Minibinder variants against the Death-on-curing protein

A single tryptophan, set among arginines and small hydrophobic side chains, marked the largely helical site on the Death-on-curing protein from Pseudomonadota. A 68-residue minibinder covered this site with two helices and a C-terminal tail. All structures were modelled, so every effect on binding described here is a prediction and not a measurement.

Target sequence: MSSWRWIRADLVYAVHEIQLARHGGLDGIRDKNAVESALARPEQLDAYGNPKPDTADLAAAYAYGFARNHGFSDGNKRTAWVIARVFLADNGLSLQFSEIDAIHTMESVANGSLEEKQLADWFRQRIV

Starting binder sequence: HFTEEEKKMIRAYGISSDVVEKAVETIRNLDPNASEEENIKKIAEELDKLIKEGKKKYGNATDEDLDF

In silico complex, binder last:
Amino acid sequence: MSSWRWIRADLVYAVHEIQLARHGGLDGIRDKNAVESALARPEQLDAYGNPKPDTADLAAAYAYGFARNHGFSDGNKRTAWVIARVFLADNGLSLQFSEIDAIHTMESVANGSLEEKQLADWFRQRIV
Amino acid sequence: HFTEEEKKMIRAYGISSDVVEKAVETIRNLDPNASEEENIKKIAEELDKLIKEGKKKYGNATDEDLDF
């Protein structure tokens, strides 16, 4: 049924390496299991979810999972944003957004004031 | 008015669109026989090059201004 192109672990680790190099962090990945769990959840949602998720639901699962998951000590919001964007782009979808709106939205996810379903609606309204 | 911190974040999110495009291109062209470690290195190298090129594109921005 759906045959999405999923986010790769090597991409996530590469994005993290760049954040360490630019921010001077020496600790590396705080929790590899948390990173792997964030990667697995959208695939599990697609396999077992009812109702079946659309691409907005899946992008939100990635972004929410990485922003809330604390797999990295810093840069989780930017990593979450990039990962969700790559998922959509790799599946042929475009996102129309303002940068300040995206920043505020990701901050709301990270501080707990925006739920995953609300984030999915945010993506759904902006997928072109 | 945006604060200086907000301006930095706006630039970072704008650069992330170029990073996304490069990431997709890179992962689609990875050597299928390469190890995970080789793939991580290749992706990081391509994104780092893009970020450095974006630094020139955005003028006098610092490396921190070019984070994604």

In each round, replacements were made in the best binder so far, the incumbent, and the variant was compared with it.

Round 1. Y13M and K52E were made together. Binder Y13, in helix 1, had rested against target W81, E99, A102 and I103, while K52 in helix 2 had no lasting partner on the target. Our model suggested that the pair enhanced recognition of the target. M13 kept the tyrosine's neighbours and added target F97, E52 formed a salt bridge with target R22, and binder F68 settled against target W81 and I103. Either the flexible methionine or the charge reversal could have been responsible, and both were carried forward.

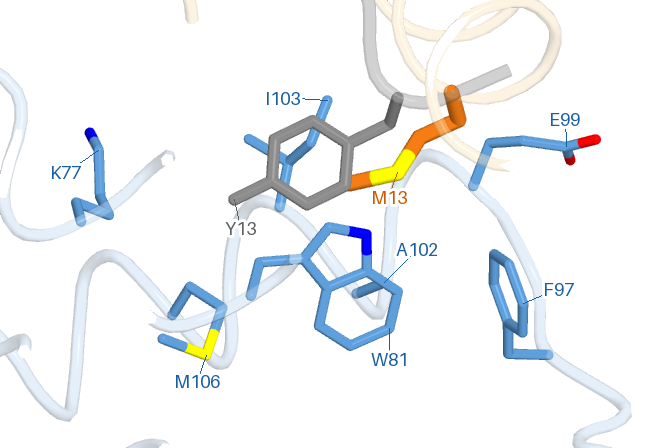
Y13M among target W81, F97, E99, A102 and I103, with the old side chain gray, the new one orange and target residues blue. These views use one predicted model apiece and draw its polar contacts as dashes; a bond that most other predictions lack is treated as absent in the text.

Round 2. D67N replaced a tail aspartate that lay against target H23 and formed a salt bridge with target R78. For this variant, the predicted strength of binding persisted, and the incumbent stayed. N67 still met H23 and hydrogen-bonded to R78, so a neutral polar contact apparently stood in for the charged one.

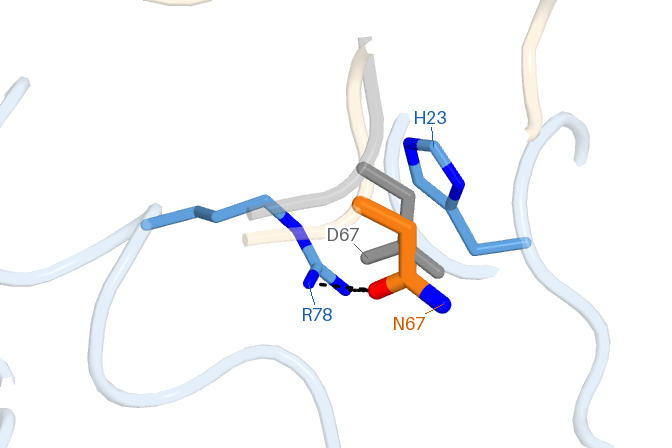
D67N beside target H23 and R78.

Round 3. D48Q replaced a helix 2 aspartate that held target R22 through a salt bridge and a backbone hydrogen bond. Per the model, binding moved downward relative to the incumbent, and D48 was kept. Q48 only grazed target I18, and binder I51 and E52 stopped leaning on R22, although the tail made new bonds to it. The acid probably helped hold the arginine against helix 2.

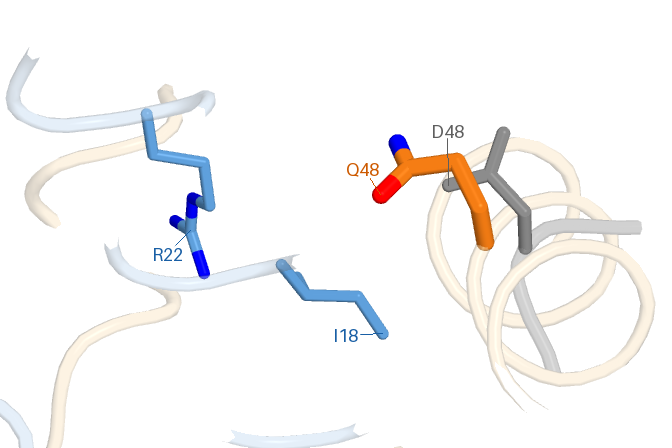
D48Q with target I18 and R22.

Round 4. N39Q lengthened a helix 2 side chain that had touched and hydrogen-bonded to target D10. The computed call was far worse, and the replacement was dropped. The variant could not be placed reliably on the target, leaving no new contacts to interpret. An extra methylene may have pushed the amide beyond its hydrogen-bonding position, but this remained conjecture.

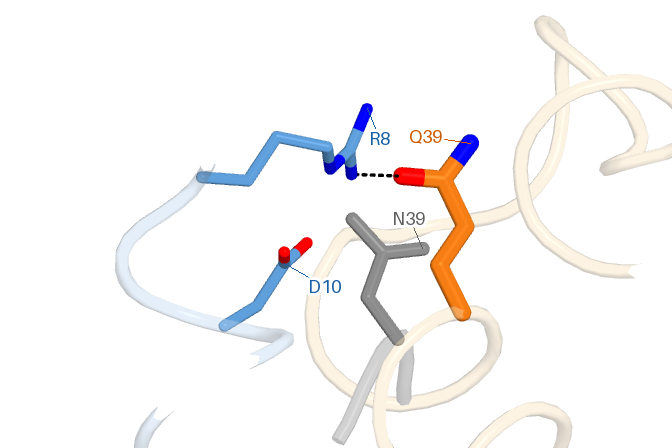
N39Q near target R8 and D10.

Round 5. V20I enlarged a helix 1 valine seated against target V82, R85 and V86. The likely effect, as modelled, was weaker binding, so valine stayed. I20 met the same residues, but binder S16 lost its hydrogen bond to target W81, and binder M9 and E52 lost their packing against target I100 and R22, respectively. The added bulk may have nudged the binder out of an already close fit.

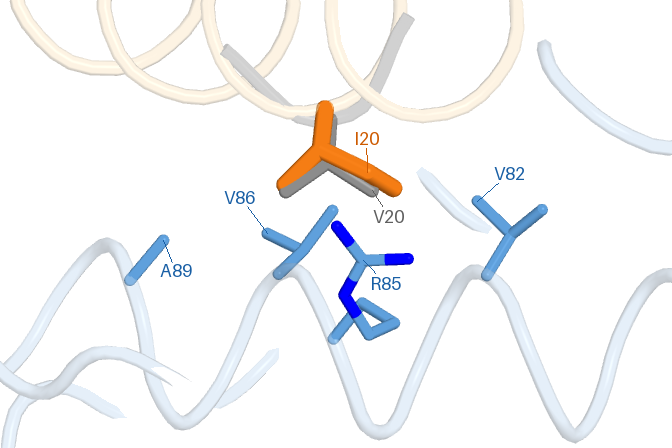
V20I against target V82, R85, V86 and A89.

Round 6. M13L replaced the methionine that reached across target W81, F97, E99, A102 and I103. In silico, affinity declined relative to the incumbent, which was retained. L13 kept only E99 and I103. A long, unbranched side chain seemed to follow this surface better than the shorter, forked leucine.

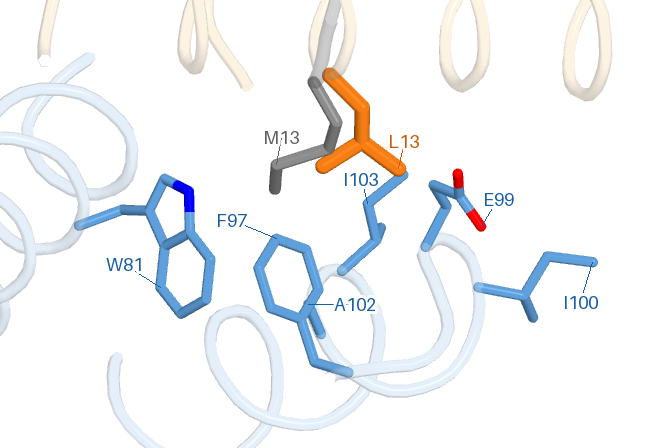
M13L among target W81, F97, E99, A102 and I103.

Round 7. S16Y put an aromatic ring in place of a helix 1 serine that hydrogen-bonded to target W81. Our model suggested that the replacement enhanced recognition of the target. Y16 gave up that bond, formed one with target Q19 and rested against target V82. Tyrosine plausibly helped by covering nonpolar surface while carrying its hydroxyl to a more distant partner. This variant became the incumbent.

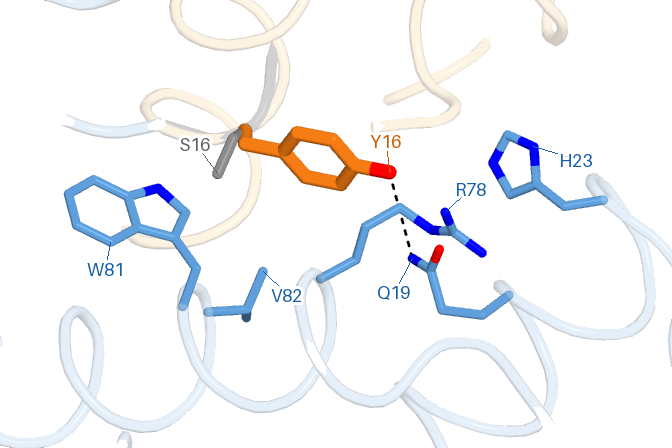
S16Y with target Q19, R78, W81 and V82.

Round 8. D67N was tried on the new incumbent, where the aspartate still touched target H23 and paired with target R78. The predicted strength of binding held steady, and the replacement was not adopted. A hydrogen bond to R78 again took the place of the salt bridge, apparently at little cost.

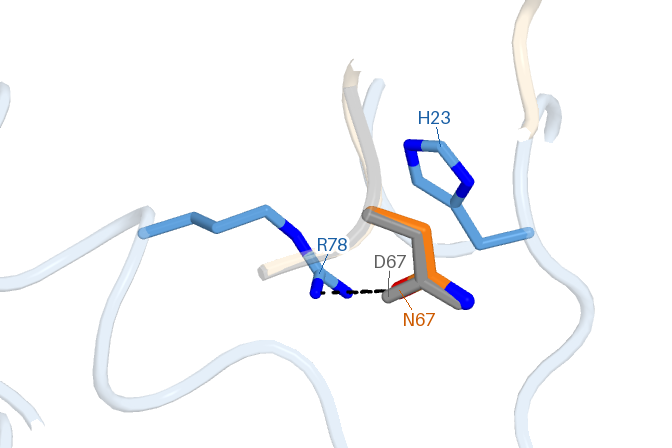
D67N next to target H23 and R78.

Round 9. I10A and R28F were combined in helix 1. Binder I10 had touched target E99, and binder R28, though close to the like charge of target R5, had formed a salt bridge with target D90 and a hydrogen bond to its backbone. Per the model, binding moved downward, and neither replacement was kept. A10 still reached E99, whereas F28 found no stable partner. Losing the bonds to D90 was a plausible cause, but the smaller alanine could also have contributed.

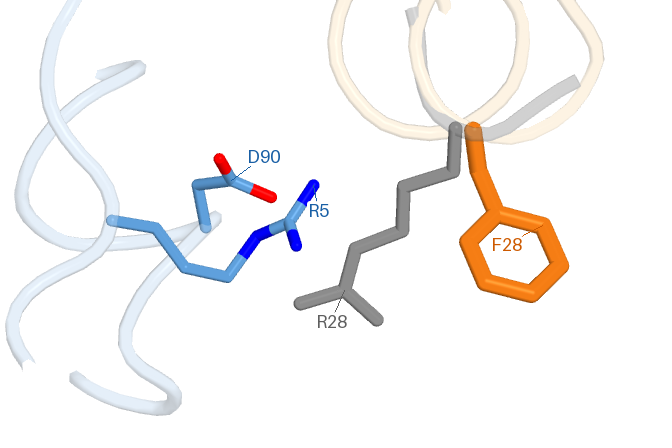
R28F near target R5 and D90.

Round 10. F68D replaced the binder's terminal phenylalanine, which lay against target R78, W81 and I103 and made a backbone hydrogen bond to R78. The predicted call was far worse, and the incumbent stood. D68 merely brushed target D74. Binder M13 also lost target F97 and A102, and binder M9 lost target I100. The ring probably completed a hydrophobic cluster with these methionines, a role that a small charged group could not fill.

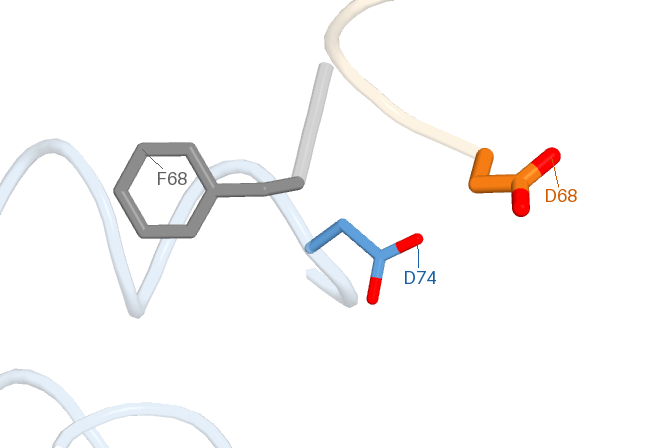
F68D near target D74, with the old binder laid onto the new pose.

Round 11. N33D and D67N were made together. Binder N33, in the loop between the helices, had no regular contact with the target, while D67 met target H23 and R78. The expected effect was that binding got neither stronger nor weaker, and both were set aside. D33 stayed clear of the target and N67 hydrogen-bonded to R78, suggesting that charge mattered little at either position.

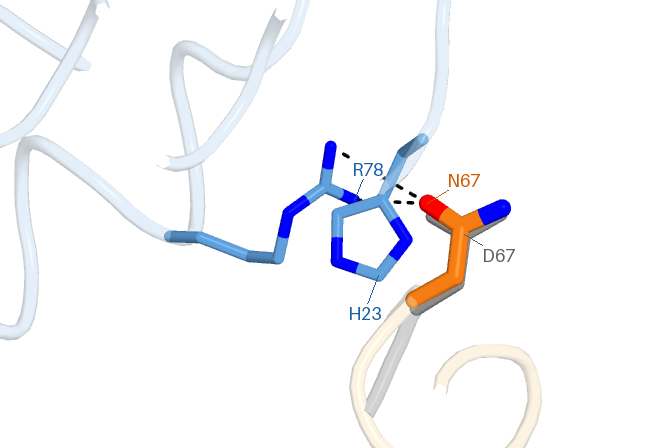
D67N alongside target H23 and R78.

Round 12. L50A shortened a helix 2 leucine that made no sustained contact with the target. In silico, affinity improved over the incumbent, and the variant took its place. A50 did not engage the target either, and binder I27 lost its contact with target L11. The contacts did not explain the gain, though a change in how the binder's own helices fitted together was possible.

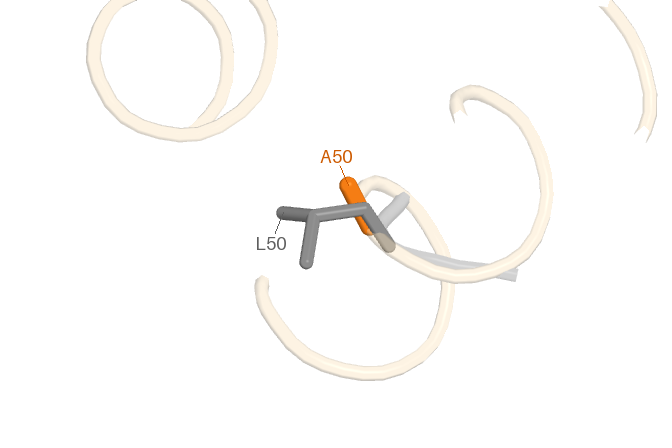
L50A, with no target residue near enough to be drawn.

Round 13. I43L changed the branching of a helix 2 side chain lying over target D10, L11 and A14. Our model suggested that it did not appreciably affect recognition of the target, so I43 remained. L43 lost A14 and binder A44 lost target I18, while binder I27 regained target L11. These small shifts may have offset one another.

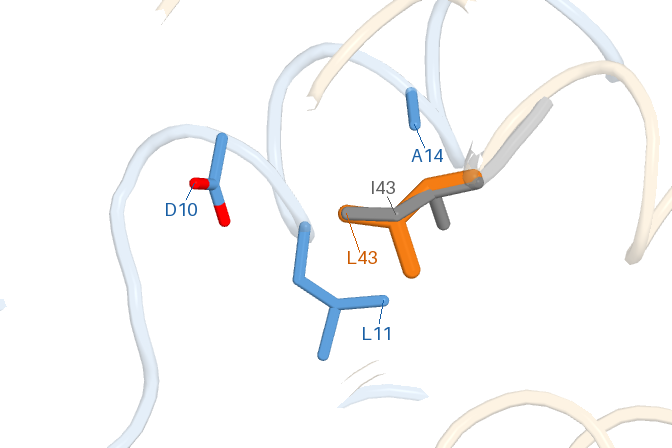
I43L over target D10, L11 and A14.

Round 14. I43N put a polar amide where the isoleucine met target D10, L11 and A14. For this variant, the computed strength of binding persisted, leaving the incumbent unchanged. N43 hydrogen-bonded to D10 and still touched L11 and A14. Elsewhere, binder L47 reached target V15 and binder I27 left target R8. This patch, part charged and part nonpolar, seemed to accept either kind of partner.

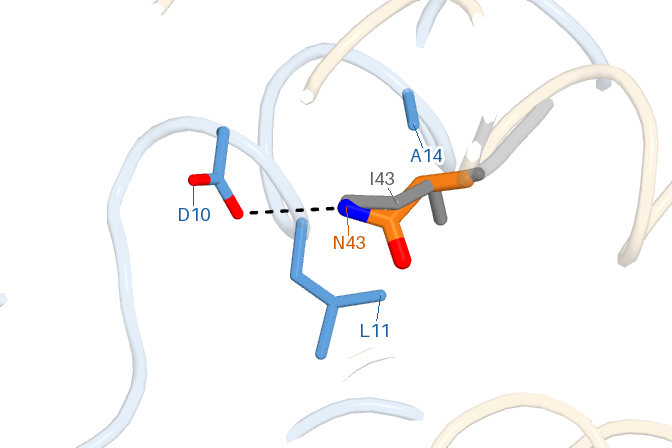
N43 and the isoleucine it replaced in I43N, with target D10, L11 and A14.

Round 15. I27V was paired with D67N. Binder I27, late in helix 1, had leaned on target R8, and D67 had met target H23 and R78. Per the model, binding moved neither up nor down, and neither replacement was carried forward. V27 touched target R8 and L11, and N67 made its usual hydrogen bond to R78. The smaller branched side chain appeared sufficient here.

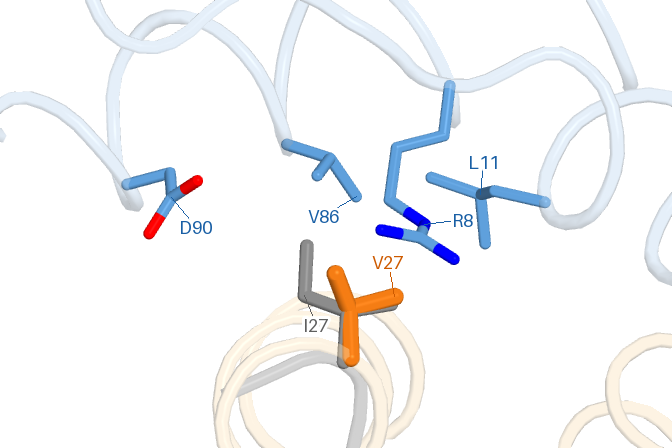
I27V among target R8, L11, V86 and D90.

Round 16. E36D and D48E altered the lengths of two acids in helix 2. Binder E36 had skimmed target A9, D10 and Y13, while D48 had bonded to target R22. The modelled call was no difference, so the incumbent stayed. D36 sat near the like charge of target D10. E48 lost the backbone hydrogen bond but kept the salt bridge to R22 and rested on target I18. Set beside D48Q, this suggested that charge mattered more than length at position 48, although D48E was not tested alone.

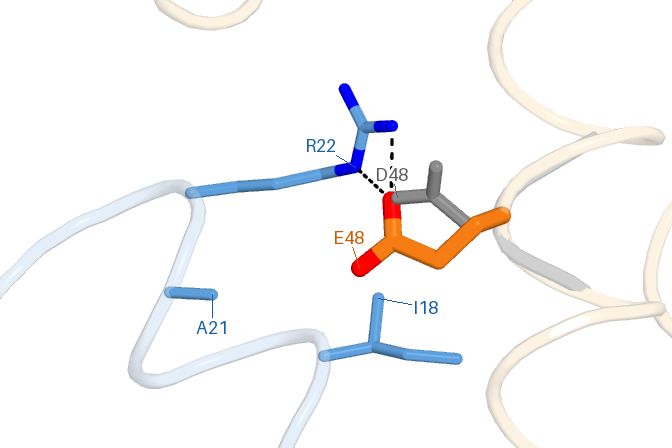
D48E with target I18, A21 and R22.

Round 17. I43F brought a large ring to the position facing target D10, L11 and A14. The likely effect, by prediction, was neither stronger nor weaker binding, and isoleucine was retained. F43 kept the same neighbours and binder L30 gained target R8, but binder A44 lost target I18 and binder D48 lost its backbone hydrogen bond to target R22. Position 43 appeared tolerant of size as well as polarity.

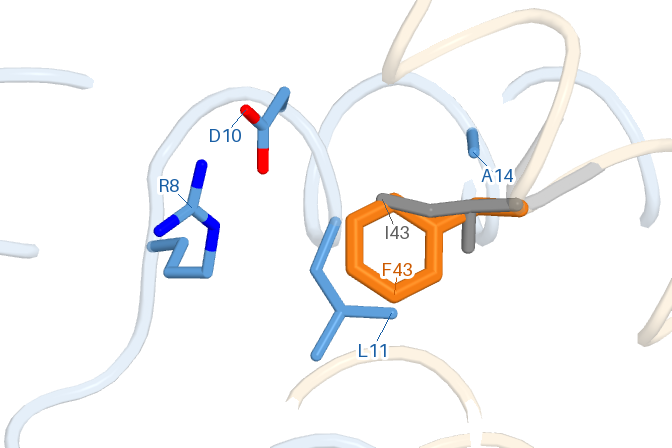
I43F beside target R8, D10, L11 and A14.

Round 18. M9H and A23W were combined in helix 1. Binder M9 had covered target I100 and I103, and binder A23 had only just reached target L11 and V86. In silico, affinity declined steeply relative to the incumbent, and the pair was discarded. H9 kept only I103, W23 pressed against target L11, V15, V82 and V86, and binder Y16 lost its hydrogen bond to target Q19. The tryptophan may have wedged the surfaces apart, or histidine may have suited the isoleucines poorly; the round could not separate the two.

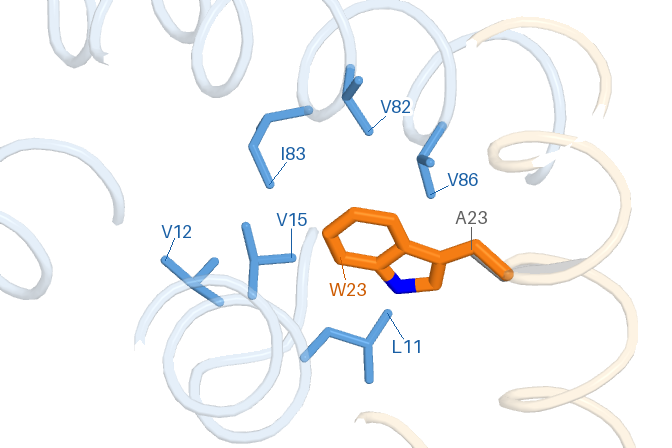
A23W among target L11, V15, V82 and V86.

Round 19. F68A removed the ring that rested on target R78, W81 and I103. Our model suggested that this greatly hindered recognition of the target, and F68 was kept. A68 made only glancing contact with R78 and I103, and binder Y16 lost its bond to target Q19. Since neutral alanine also fared badly, the missing ring probably accounted for much of the F68D result as well.

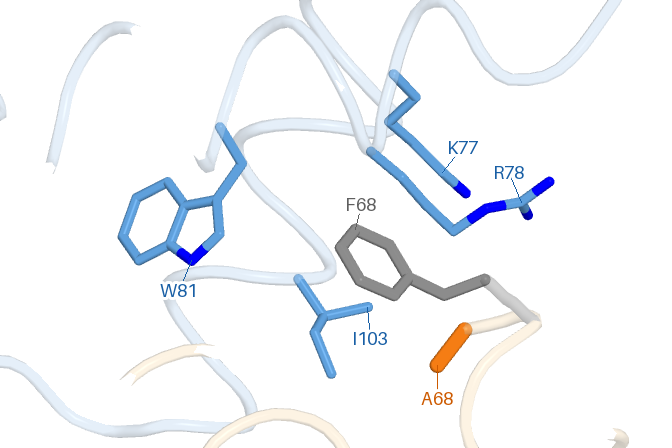
F68A with target K77, R78, W81 and I103.

The best design overall came from round 12 and carried Y13M, S16Y, L50A and K52E. It was predicted to bind far better than the start, and its interface was modelled with confidence.

Final binder sequence: HFTEEEKKMIRAMGIYSDVVEKAVETIRNLDPNASEEENIKKIAEELDKAIEEGKKKYGNATDEDLDF

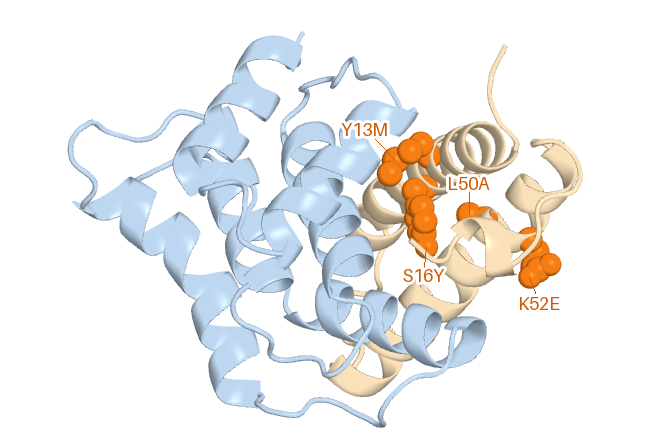
The whole final complex, with the target pale blue, the binder pale orange and the side chains that differ from the start as orange spheres.

The predictions favored hydrophobic cover over target W81 and I103, supplied by a phenylalanine at binder position 68 and a flexible methionine at 13, with M9 alongside. Farther along helix 1, they favored a tyrosine at 16 that reached target Q19 and V82, and a compact valine at 20. A small residue at 23 and an arginine at 28, facing target D90, also looked worth keeping, although that evidence, like the evidence for M9, came from paired replacements.

On helix 2, the predictions favored asparagine at 39 for target D10 and an acid at 48 for target R22. Binder E52 added to the negative charge around that arginine, but its own contribution was never isolated. Alanine was preferred to leucine at 50 for reasons the contacts left open. Binder position 43 accepted aliphatic, polar and aromatic side chains, and 67 accepted an acid or an amide.

The changes to avoid most, by prediction, were removing the ring at binder position 68, lengthening the amide at 39, and combining histidine at 9 with tryptophan at 23. Leucine at 13, isoleucine at 20, glutamine at 48 and the pairing of I10A with R28F carried smaller but clear predicted costs.